# Nanobody variants against a DUF2493 domain-containing protein

Our target is a DUF2493 domain-containing protein: MTDSTKAGLRVLVCGGRDYATKDRRQMLDVAFRLGALSDERGPLTIIEGGASGADAAAYFWATIWGVDVETFPADWAQDGRAAGPMRNARMLREARPDLVLAFPGGRGTADMVRRARAAGVPVEVGGEHVG

Our starting nanobody, numbered sequentially along the chain, is: EVQLVESGGGVVQPGRSLRLSCAASGFTISDYYMHWVRQAPGKGLEWIGNINKSGRIRYNPSLKSLVTISRDDSTNTLYLQMNSLRAEDTAIYYCARGGTGPIYRTYWGKGTLVTVSS

Predicted structure:
């Protein structure tokens, strides 16, 4: 029997460390998508890796709207160069996201997306600025 | 092609009201989340509020008493009514169309300048 007590849709947000740090329209792109998801799918739980950029934008959005957040920081002191990929694997295994929302980013974001798809977790690509 | 054209900006005295329009073309406005955002001189972007596909309106809590968002589906136009304007409301006002589906893309208008000055 599954959860009869809804904790909300579990959304893992990833993206570049510089996404939404220089271009404030990018921060609003994160906020717009999360707001729409909340409206369409009900309460959310945000999962993010504690990095700057897209992670931080999702964290701040959740704080403003009183949305639960689970943060999975990489342990650079312990895991060195492997910290990012190990954190990505840990997020999938332990946080069990229902959806990955990926904003533009580099190799770490690509790694997260590849892992999510291999695990059968839906991935949405967000954040492109037009106008 | 998708276009958003804001209008209604200009110079206005403090305490007055102003209604901004955002004329949309290339899509049906009620199929998308539509947002108002502003940027004061030297400041970051500030979200004002939105209207979702079913017509539900949400506001930035700090601005809720000052603004009203509405949408006219027959003219494909989004509106922002602003009342009791103050100098700090001087900003470029933008409308934006939120994305839909698994590939999300936001479209922004060019903005309309509102200057609140005596």
């Amino acid at each position: 029997m599954t959860d009869s007590t809804k904790a909300g849709l579990r959304v893992l947000v990833c993206g570049g460390r510089d996404y939404a740090t220089k271009d404030r329209r990018q921060m609003l792109d994160v906020a717009f998508r999360l707001g729409a998801l909340s409206d369409e799918r009900g309460p959310l739980t945000i999962i993010e890796g504690g990095a700057s950029g897209a992670d931080a934008a999702a964290y701040f959005w959740a704080t403003i709207w009183g949305v639960d957040v689970e943060t999975f920081p990489a342990d650079w002191a312990q895991d060195g160069r492997a910290a990012g990929p190990m954190r990505n694997a840990r997020m999938l295994r332990e946080a069990r996201p229902d959806l990955v929302l990926a904003f533009p980013g580099g190799r770490g974001t690509a790694d997260m997306v590849r892992r999510a798809r291999a695990a059968g977790v839906p991935v949405e690509v967000g954040g492109e600025h037009v106008g | 092609e998708v276009q958003l054209v804001e209008s209604g900006g200009g110079v206005v005295q403090p305490g007055r009201s102003l209604r901004l329009s955002c004329a949309a073309s290339g899509f049906t406005i009620s199929d998308y989340y539509m947002h108002w955002v502003r940027q004061a001189p030297g400041k970051g972007l500030e979200w004002i509020g939105n209207i979702n596909k079913s017509g539900r309106i949400r506001y930035n809590p700090s601005l809720k008493s000052l603004v009203t968002i509405s949408r006219d589906d027959s003219t494909n136009t989004l509106y922002l009514q602003m009342n009791s304007l103050r100098a700090e409301d001087t900003a470029i006002y933008y409308c934006a169309r939120g994305g839909t589906g698994p590939i999300y893309r936001t479209y922004w208008g060019k903005g309309t300048l509102v200057t609140v000055s005596s």

Every structure and binding outcome here is predicted by computation rather than measured.

## K53R

If we introduce K53R, what we will see is looser predicted binding. The binder's K53, in CDR2, only grazes target E40, and the arginine variant cannot be placed reliably. The positive charge is preserved, so the contacts do not explain the loss.

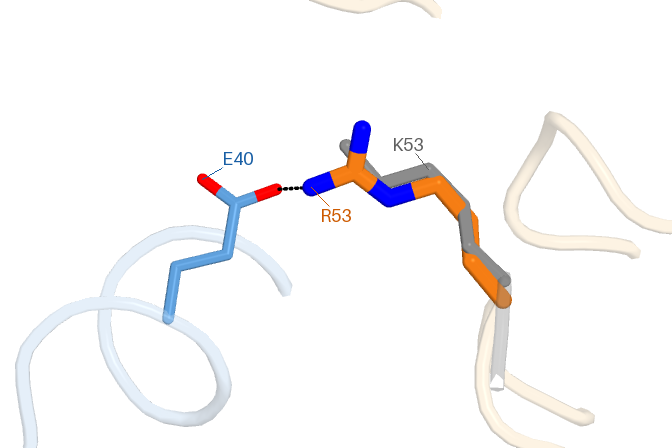
K53R near target E40, with the old side chain gray, the new one orange and the target's residues blue. Each close-up shows one of several predicted models, with close polar atoms joined by dashes; the text goes by what most predictions agree on, which may be fewer bonds.

## Y104L/R105I

Y104L/R105I is predicted to be very unfavorable for binding. In CDR3, Y104 rests against target F32, R33 and G126 and forms a backbone hydrogen bond with V125, while the binder's R105 lies against target V130. The variant has no dependable pose. Leucine may fill the ring's space poorly, but we cannot separate the two changes.

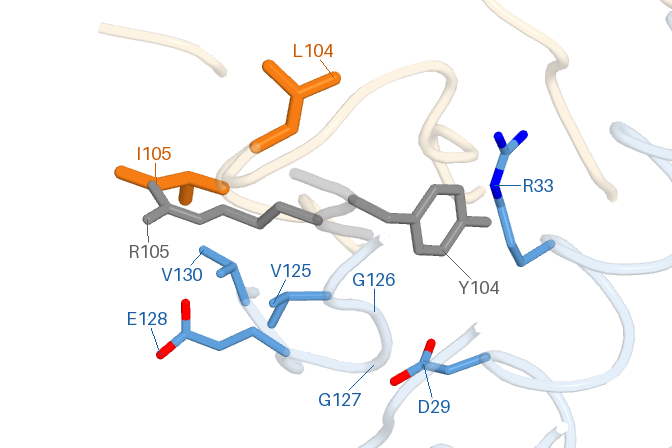
Y104L/R105I laid onto the earlier pose, near target R33, V125, G126 and V130.

## Y104W/T106D/Y107D

With Y104W/T106D/Y107D in place, predicted binding is much weaker than for the running best, and the binder's placement is uncertain. In CDR3, T106 hydrogen-bonds to target D29 and touches F32, while the binder's Y107 brushes target V130. An aspartate at 106 could repel D29, and tryptophan could be too bulky at 104.

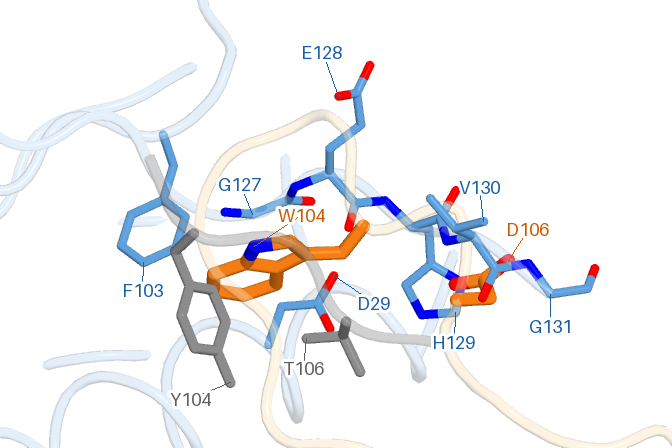
Y104W/T106D laid onto the earlier pose, near target D29, F103 and V130.

## P102E

With P102E in place, the binder is predicted to underperform the running best. P102, in CDR3, makes a backbone hydrogen bond with target V125, and no clear pose emerges with glutamate. Perhaps proline's rigid ring holds the loop in shape, or the new acid is unwelcome near target E124.

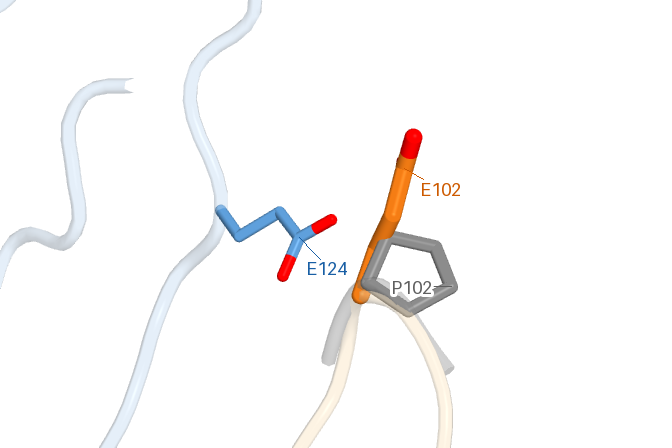
P102E beside target E124.

## H35I/T106H

If we introduce H35I/T106H, we can expect looser binding. H35 in CDR1 and T106 in CDR3 both lean on target F32, and the threonine also bonds to target D29. We have no trustworthy picture of the new contacts, but either change could disturb the fit around that phenylalanine.

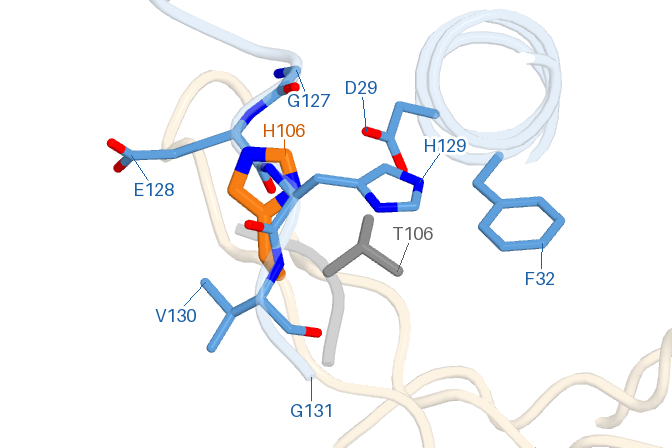
T106H laid onto the earlier pose, near target D29 and F32.

## R58H/T106R

R58H/T106R is strongly unfavorable for predicted binding. We remove the CDR2 arginine that forms a salt bridge with target D39, along with the threonine that bonds to target D29. Arginine beside D29 sounds attractive, yet the variant finds no convincing pose. Its length may be hard to accommodate where a compact threonine fits.

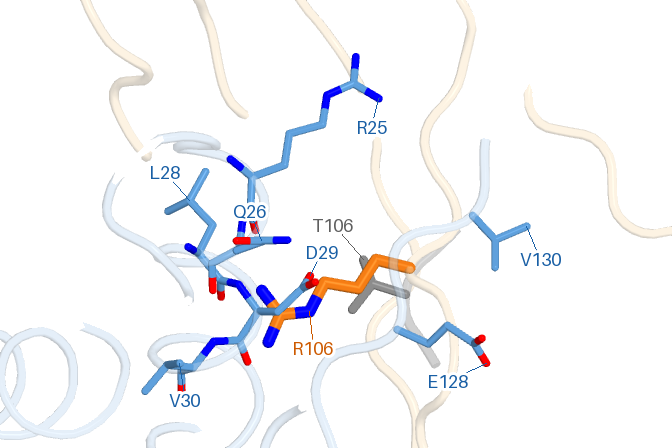
T106R laid onto the earlier pose, near target R25, L28 and D29.

## A96N/Y104E

With A96N/Y104E in place, modelled binding is weaker than for the running best. A96, at the base of CDR3, only skims target F32, whereas the binder's Y104 presses against it. The new arrangement is uncertain, but an amide and an acid are plausibly poor partners for this aromatic surface.

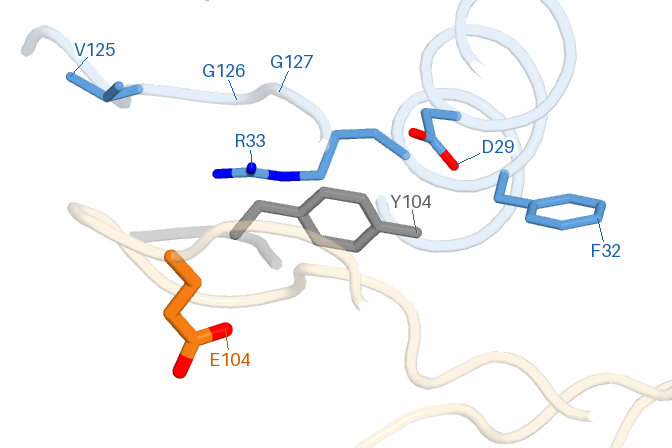
Y104E among target D29, F32, R33 and V125.

## R105E

With R105E in place, we expect the binder to underperform the running best. The CDR3 arginine lies against target V130, and the glutamate variant cannot be positioned with confidence. With target E128 nearby, reversing the charge may create repulsion. Our starting design is still the running best.

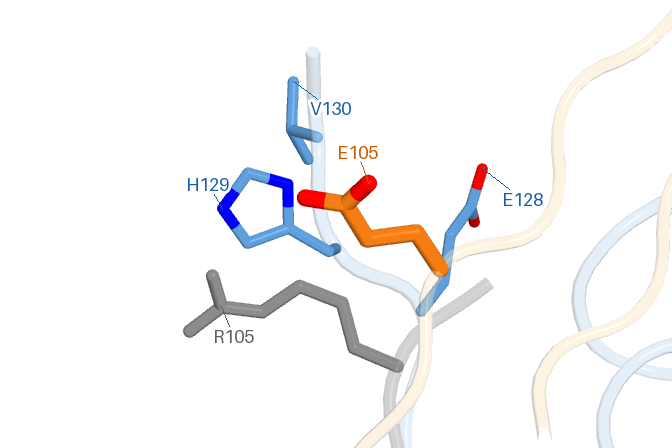
R105E beside target E128, H129 and V130.

## Y33W/R58N/Y104F

If we introduce Y33W/R58N/Y104F, what we will see is much tighter predicted binding. In CDR1, W33 keeps the tyrosine's packing against target A36 and D39, but hydrogen-bonds to E40 instead of D39. The binder's N58 gives up the salt bridge to target D39.

Now look at CDR3. F104 leaves target F32, keeps R33 and G126, and adds packing against target F103, E124 and V125. Its backbone bonds to target G127 as well as V125. Framework Y94 and W108 also gain contacts with target R25 and G131, respectively. Dropping the hydroxyl may let the ring settle into a less polar spot, though this design does not isolate that change. We carry all three forward.

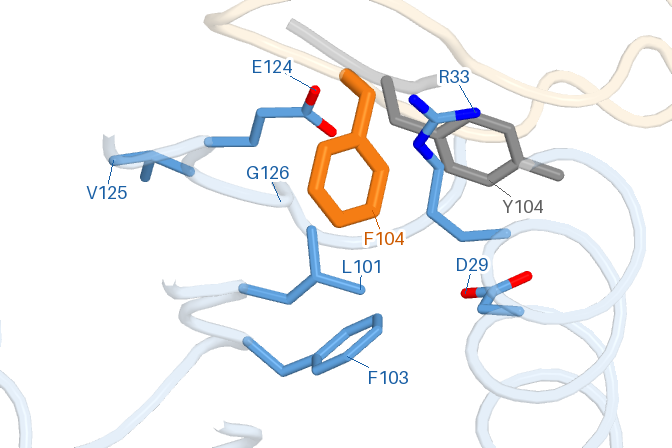
Y104F among target R33, F103, E124, V125 and G126.

## W33H/G101T/T106M

W33H/G101T/T106M is predicted to be highly unfavorable for binding, and leaves the pose unresolved. We shrink the ring beside target A36 and D39, and replace a flexible CDR3 glycine that grazes target R33 and E124. We also replace T106, whose backbone now bonds to target V130, with a residue that has no hydroxyl for target D29. Any of these could contribute.

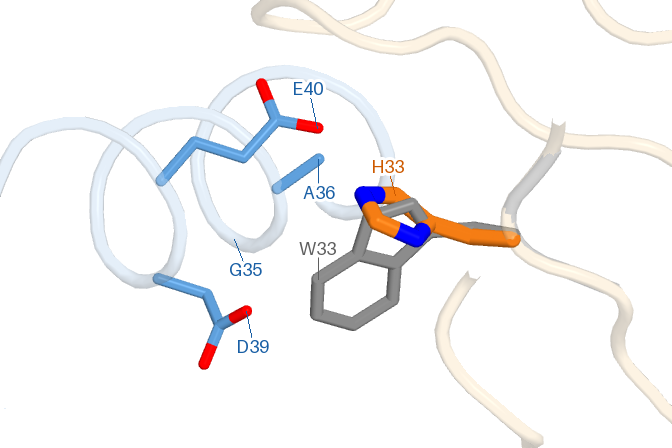
W33H laid onto the earlier pose, near target A36, D39 and E40.

## F104L/R105S/T106I

With F104L/R105S/T106I in place, computed binding is far weaker than for the running best. This stretch of CDR3 loses its ring against target F103, its arginine against target G127 and its hydroxyl for target D29. No reliable pose results, which suggests that hydrophobic side chains alone cannot reproduce the fit.

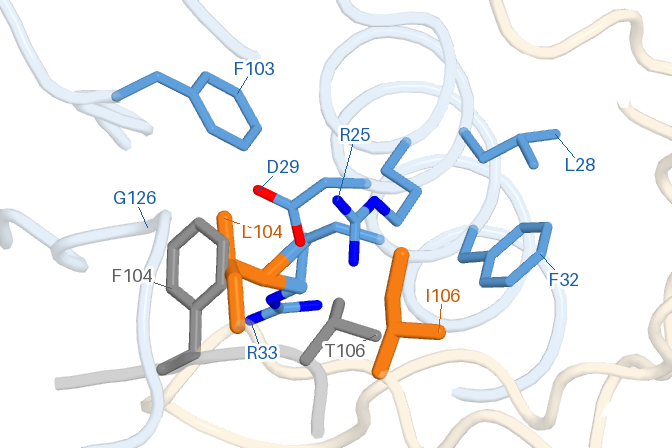
F104L/T106I near target D29, F32, R33 and F103.

## N52L/G99Y/F104S

With N52L/G99Y/F104S in place, the binder is predicted to fall far short of the running best, with no settled pose. Leucine cannot make the hydrogen bond from CDR2's N52 to target D39. Tyrosine adds bulk where CDR3's G99 just reaches target R33, and serine probably leaves much of the space held by the binder's F104 empty.

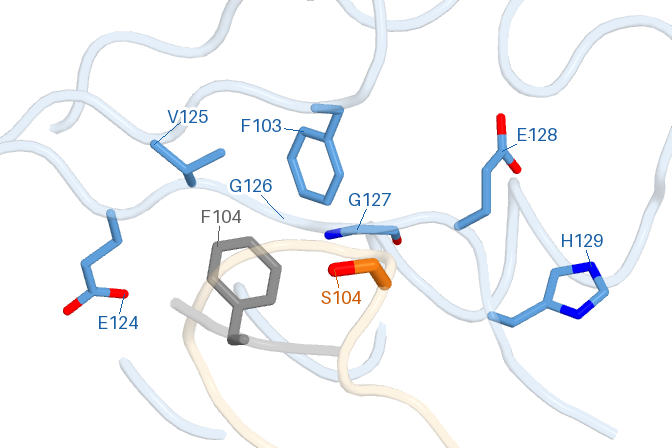
F104S laid onto the earlier pose, near target F103, E124, V125 and G126.

## N58R

If we introduce N58R, we see tighter predicted binding. The asparagine has no lasting contact with the target, while arginine restores the salt bridge from CDR2 to target D39. Framework Y94 loses its contact with target R25, but the charge pair appears to be worth more. This also suggests that the earlier gain from Y33W/R58N/Y104F comes despite R58N. We keep R58 in the running best.

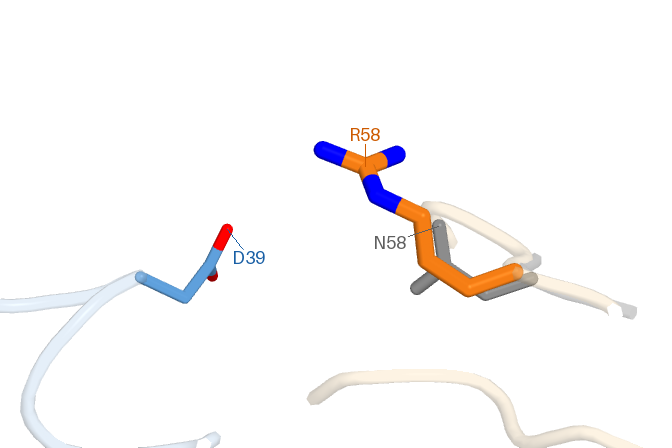
N58R beside target D39.

## W33Y/I57T/G98Q

W33Y/I57T/G98Q is very unfavorable for modelled binding. Y33 packs against target A36, D39 and E40, exchanging the hydrogen bond to E40 for one to the A36 backbone. CDR2 position 57 stays out of steady contact. In CDR3, Q98 newly touches target F32 and bonds to its backbone, and framework W47 gains target L28 and W65.

However, the binder's F104 loses its packing against target E124 and its backbone bond to G127, and the binder's R105 loses a bond to the backbone of target E128. One reading is that the added contacts come at the expense of a well-seated CDR3.

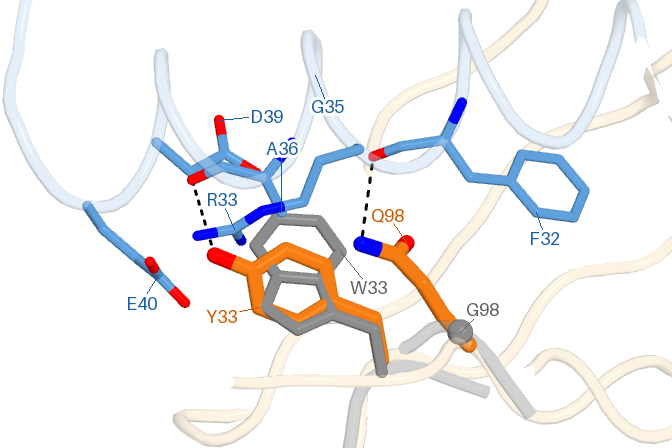
W33Y/G98Q near target F32, A36, D39 and E40.

## W33L/R56K/Y107L

With W33L/R56K/Y107L in place, predicted binding is weaker than for the running best. L33 touches target G35 and A36 but lets go of D39 and E40. In CDR2, K56 fails to keep arginine's salt bridge to target D39, despite having the same charge.

The binder's L107 still meets target V130, but its R105 loses target E128 and V130. New packing from binder W47 onto target W65, and from binder N52 onto target D39, apparently does not compensate.

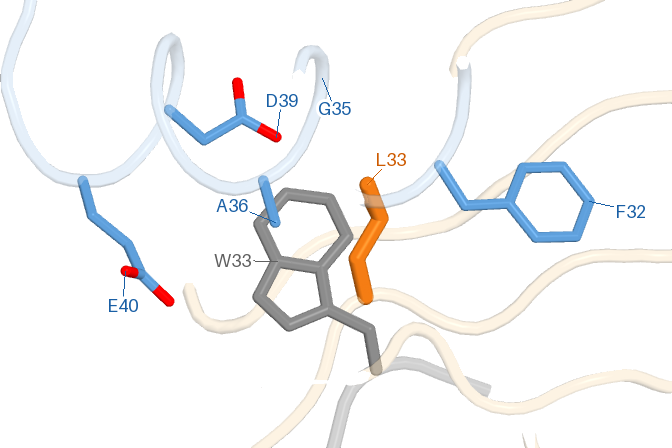
W33L near target G35, A36, D39 and E40.

## W33S/N52Y

With W33S/N52Y in place, the binder is predicted to outperform the running best. The small S33 hardly reaches target A36, but the binder's Y52 now covers target G35, A36 and D39. Asparagine's hydrogen bond to D39 goes, and CDR2's S54 supplies one instead. The binder's R58 loses its salt bridge, while framework W47 gains target W65.

It looks as though the job of covering this helix with an aromatic ring passes from CDR1 to CDR2, with serine perhaps making room. Neither change is tested alone, and we carry the pair forward.

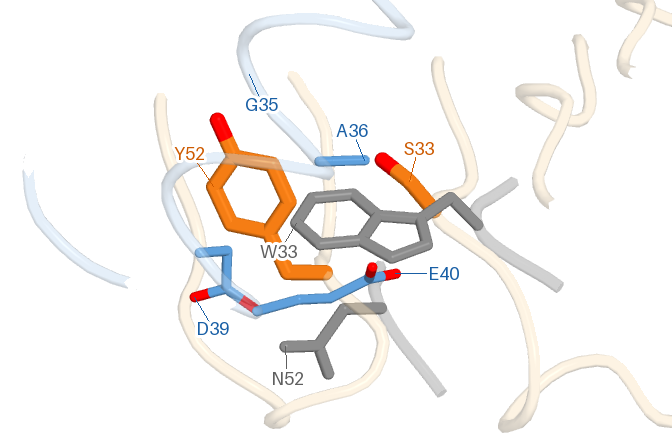
W33S/N52Y beside target G35, A36, D39 and E40.

## H35F/R58T

If we introduce H35F/R58T, we can expect much looser binding. The binder's F35 rests on target F32 just as histidine does, while its T58 loses the contact that arginine now makes with target W65. That loss may matter, as may histidine's smaller, polar ring, but the contacts do not fully explain so large a drop.

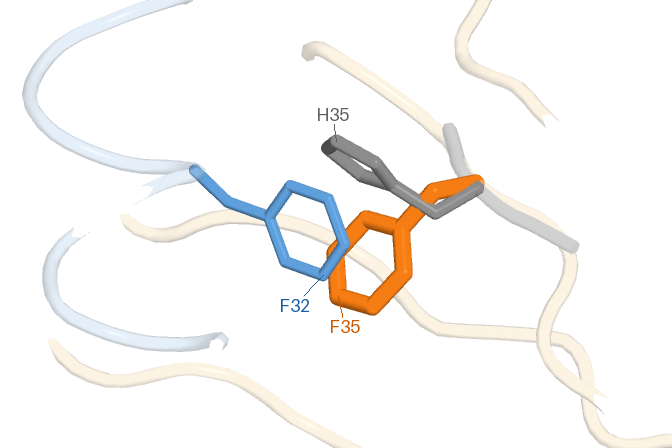
H35F beside target F32.

## P102L/F104Y/R105Y

P102L/F104Y/R105Y is predicted to be strongly unfavorable for binding. L102 only skirts target V125 and G126, and Y105 leaves target G127 and V130 to graze D29. The binder's Y104 meets target F103, P104 and G126, but the backbone bonds from binder positions 102, 104 and 106 all disappear.

The binder's Y107 and W108 also lose target V130 and H129, respectively. New hydrogen bonds join binder T100 to target E40 and binder G101 to target R33, yet they seem a poor exchange for the backbone pairing. We leave these changes behind.

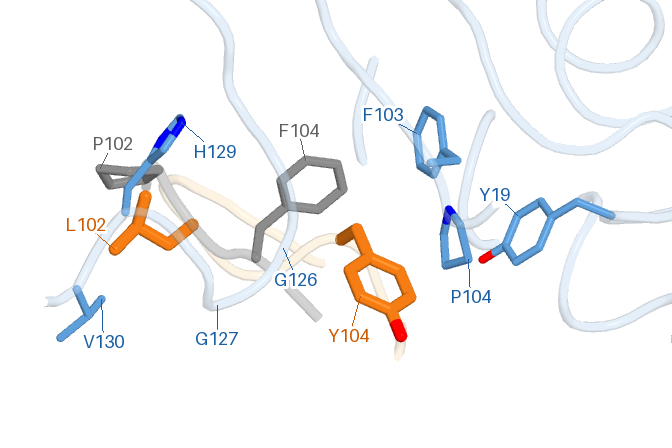
P102L/F104Y near target F103, P104, G126 and G127.

## What this target wants from a binder

The best design overall carries Y33S/N52Y/Y104F and is predicted to bind far more tightly than the start: EVQLVESGGGVVQPGRSLRLSCAASGFTISDYSMHWVRQAPGKGLEWIGNIYKSGRIRYNPSLKSLVTISRDDSTNTLYLQMNSLRAEDTAIYYCARGGTGPIFRTYWGKGTLVTVSS

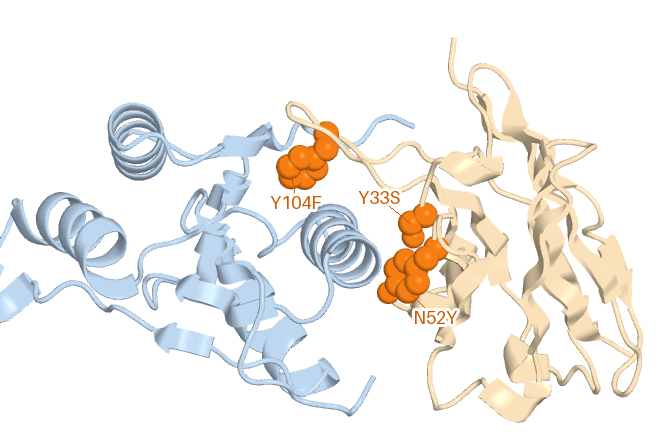
The whole final complex, with the target pale blue, the binder pale orange and the side chains of Y33S/N52Y/Y104F as orange spheres.

First, the predictions favor a CDR3 that pairs its backbone with target V125, G127 and V130. They prefer proline at binder position 102, phenylalanine at 104, arginine at 105, and a compact threonine at 106 that bonds to target D29.

Second, they favor an aromatic ring over target A36 and D39, with hydrogen-bond donors and positive charge around that aspartate. The binder's Y52, paired with a small S33, supplies the ring, while its S54 and R56 supply the polar partners.

Third, they favor keeping the target's hydrophobic helical surface covered. Binder V37, L45 and W108 meet target L28; binder H35, W47 and T106 meet target F32; and binder W47 and R58 meet target W65. The framework residues are never varied, so their role rests on modelled contacts alone.

As for what to avoid, the predictions disfavor glutamate at binder positions 102 and 105, and arginine at 53. Designs that replace H35, F104 or T106 also fare worse, although those changes always come with others. Extra contacts elsewhere do not appear to pay when CDR3 loses its backbone pairing.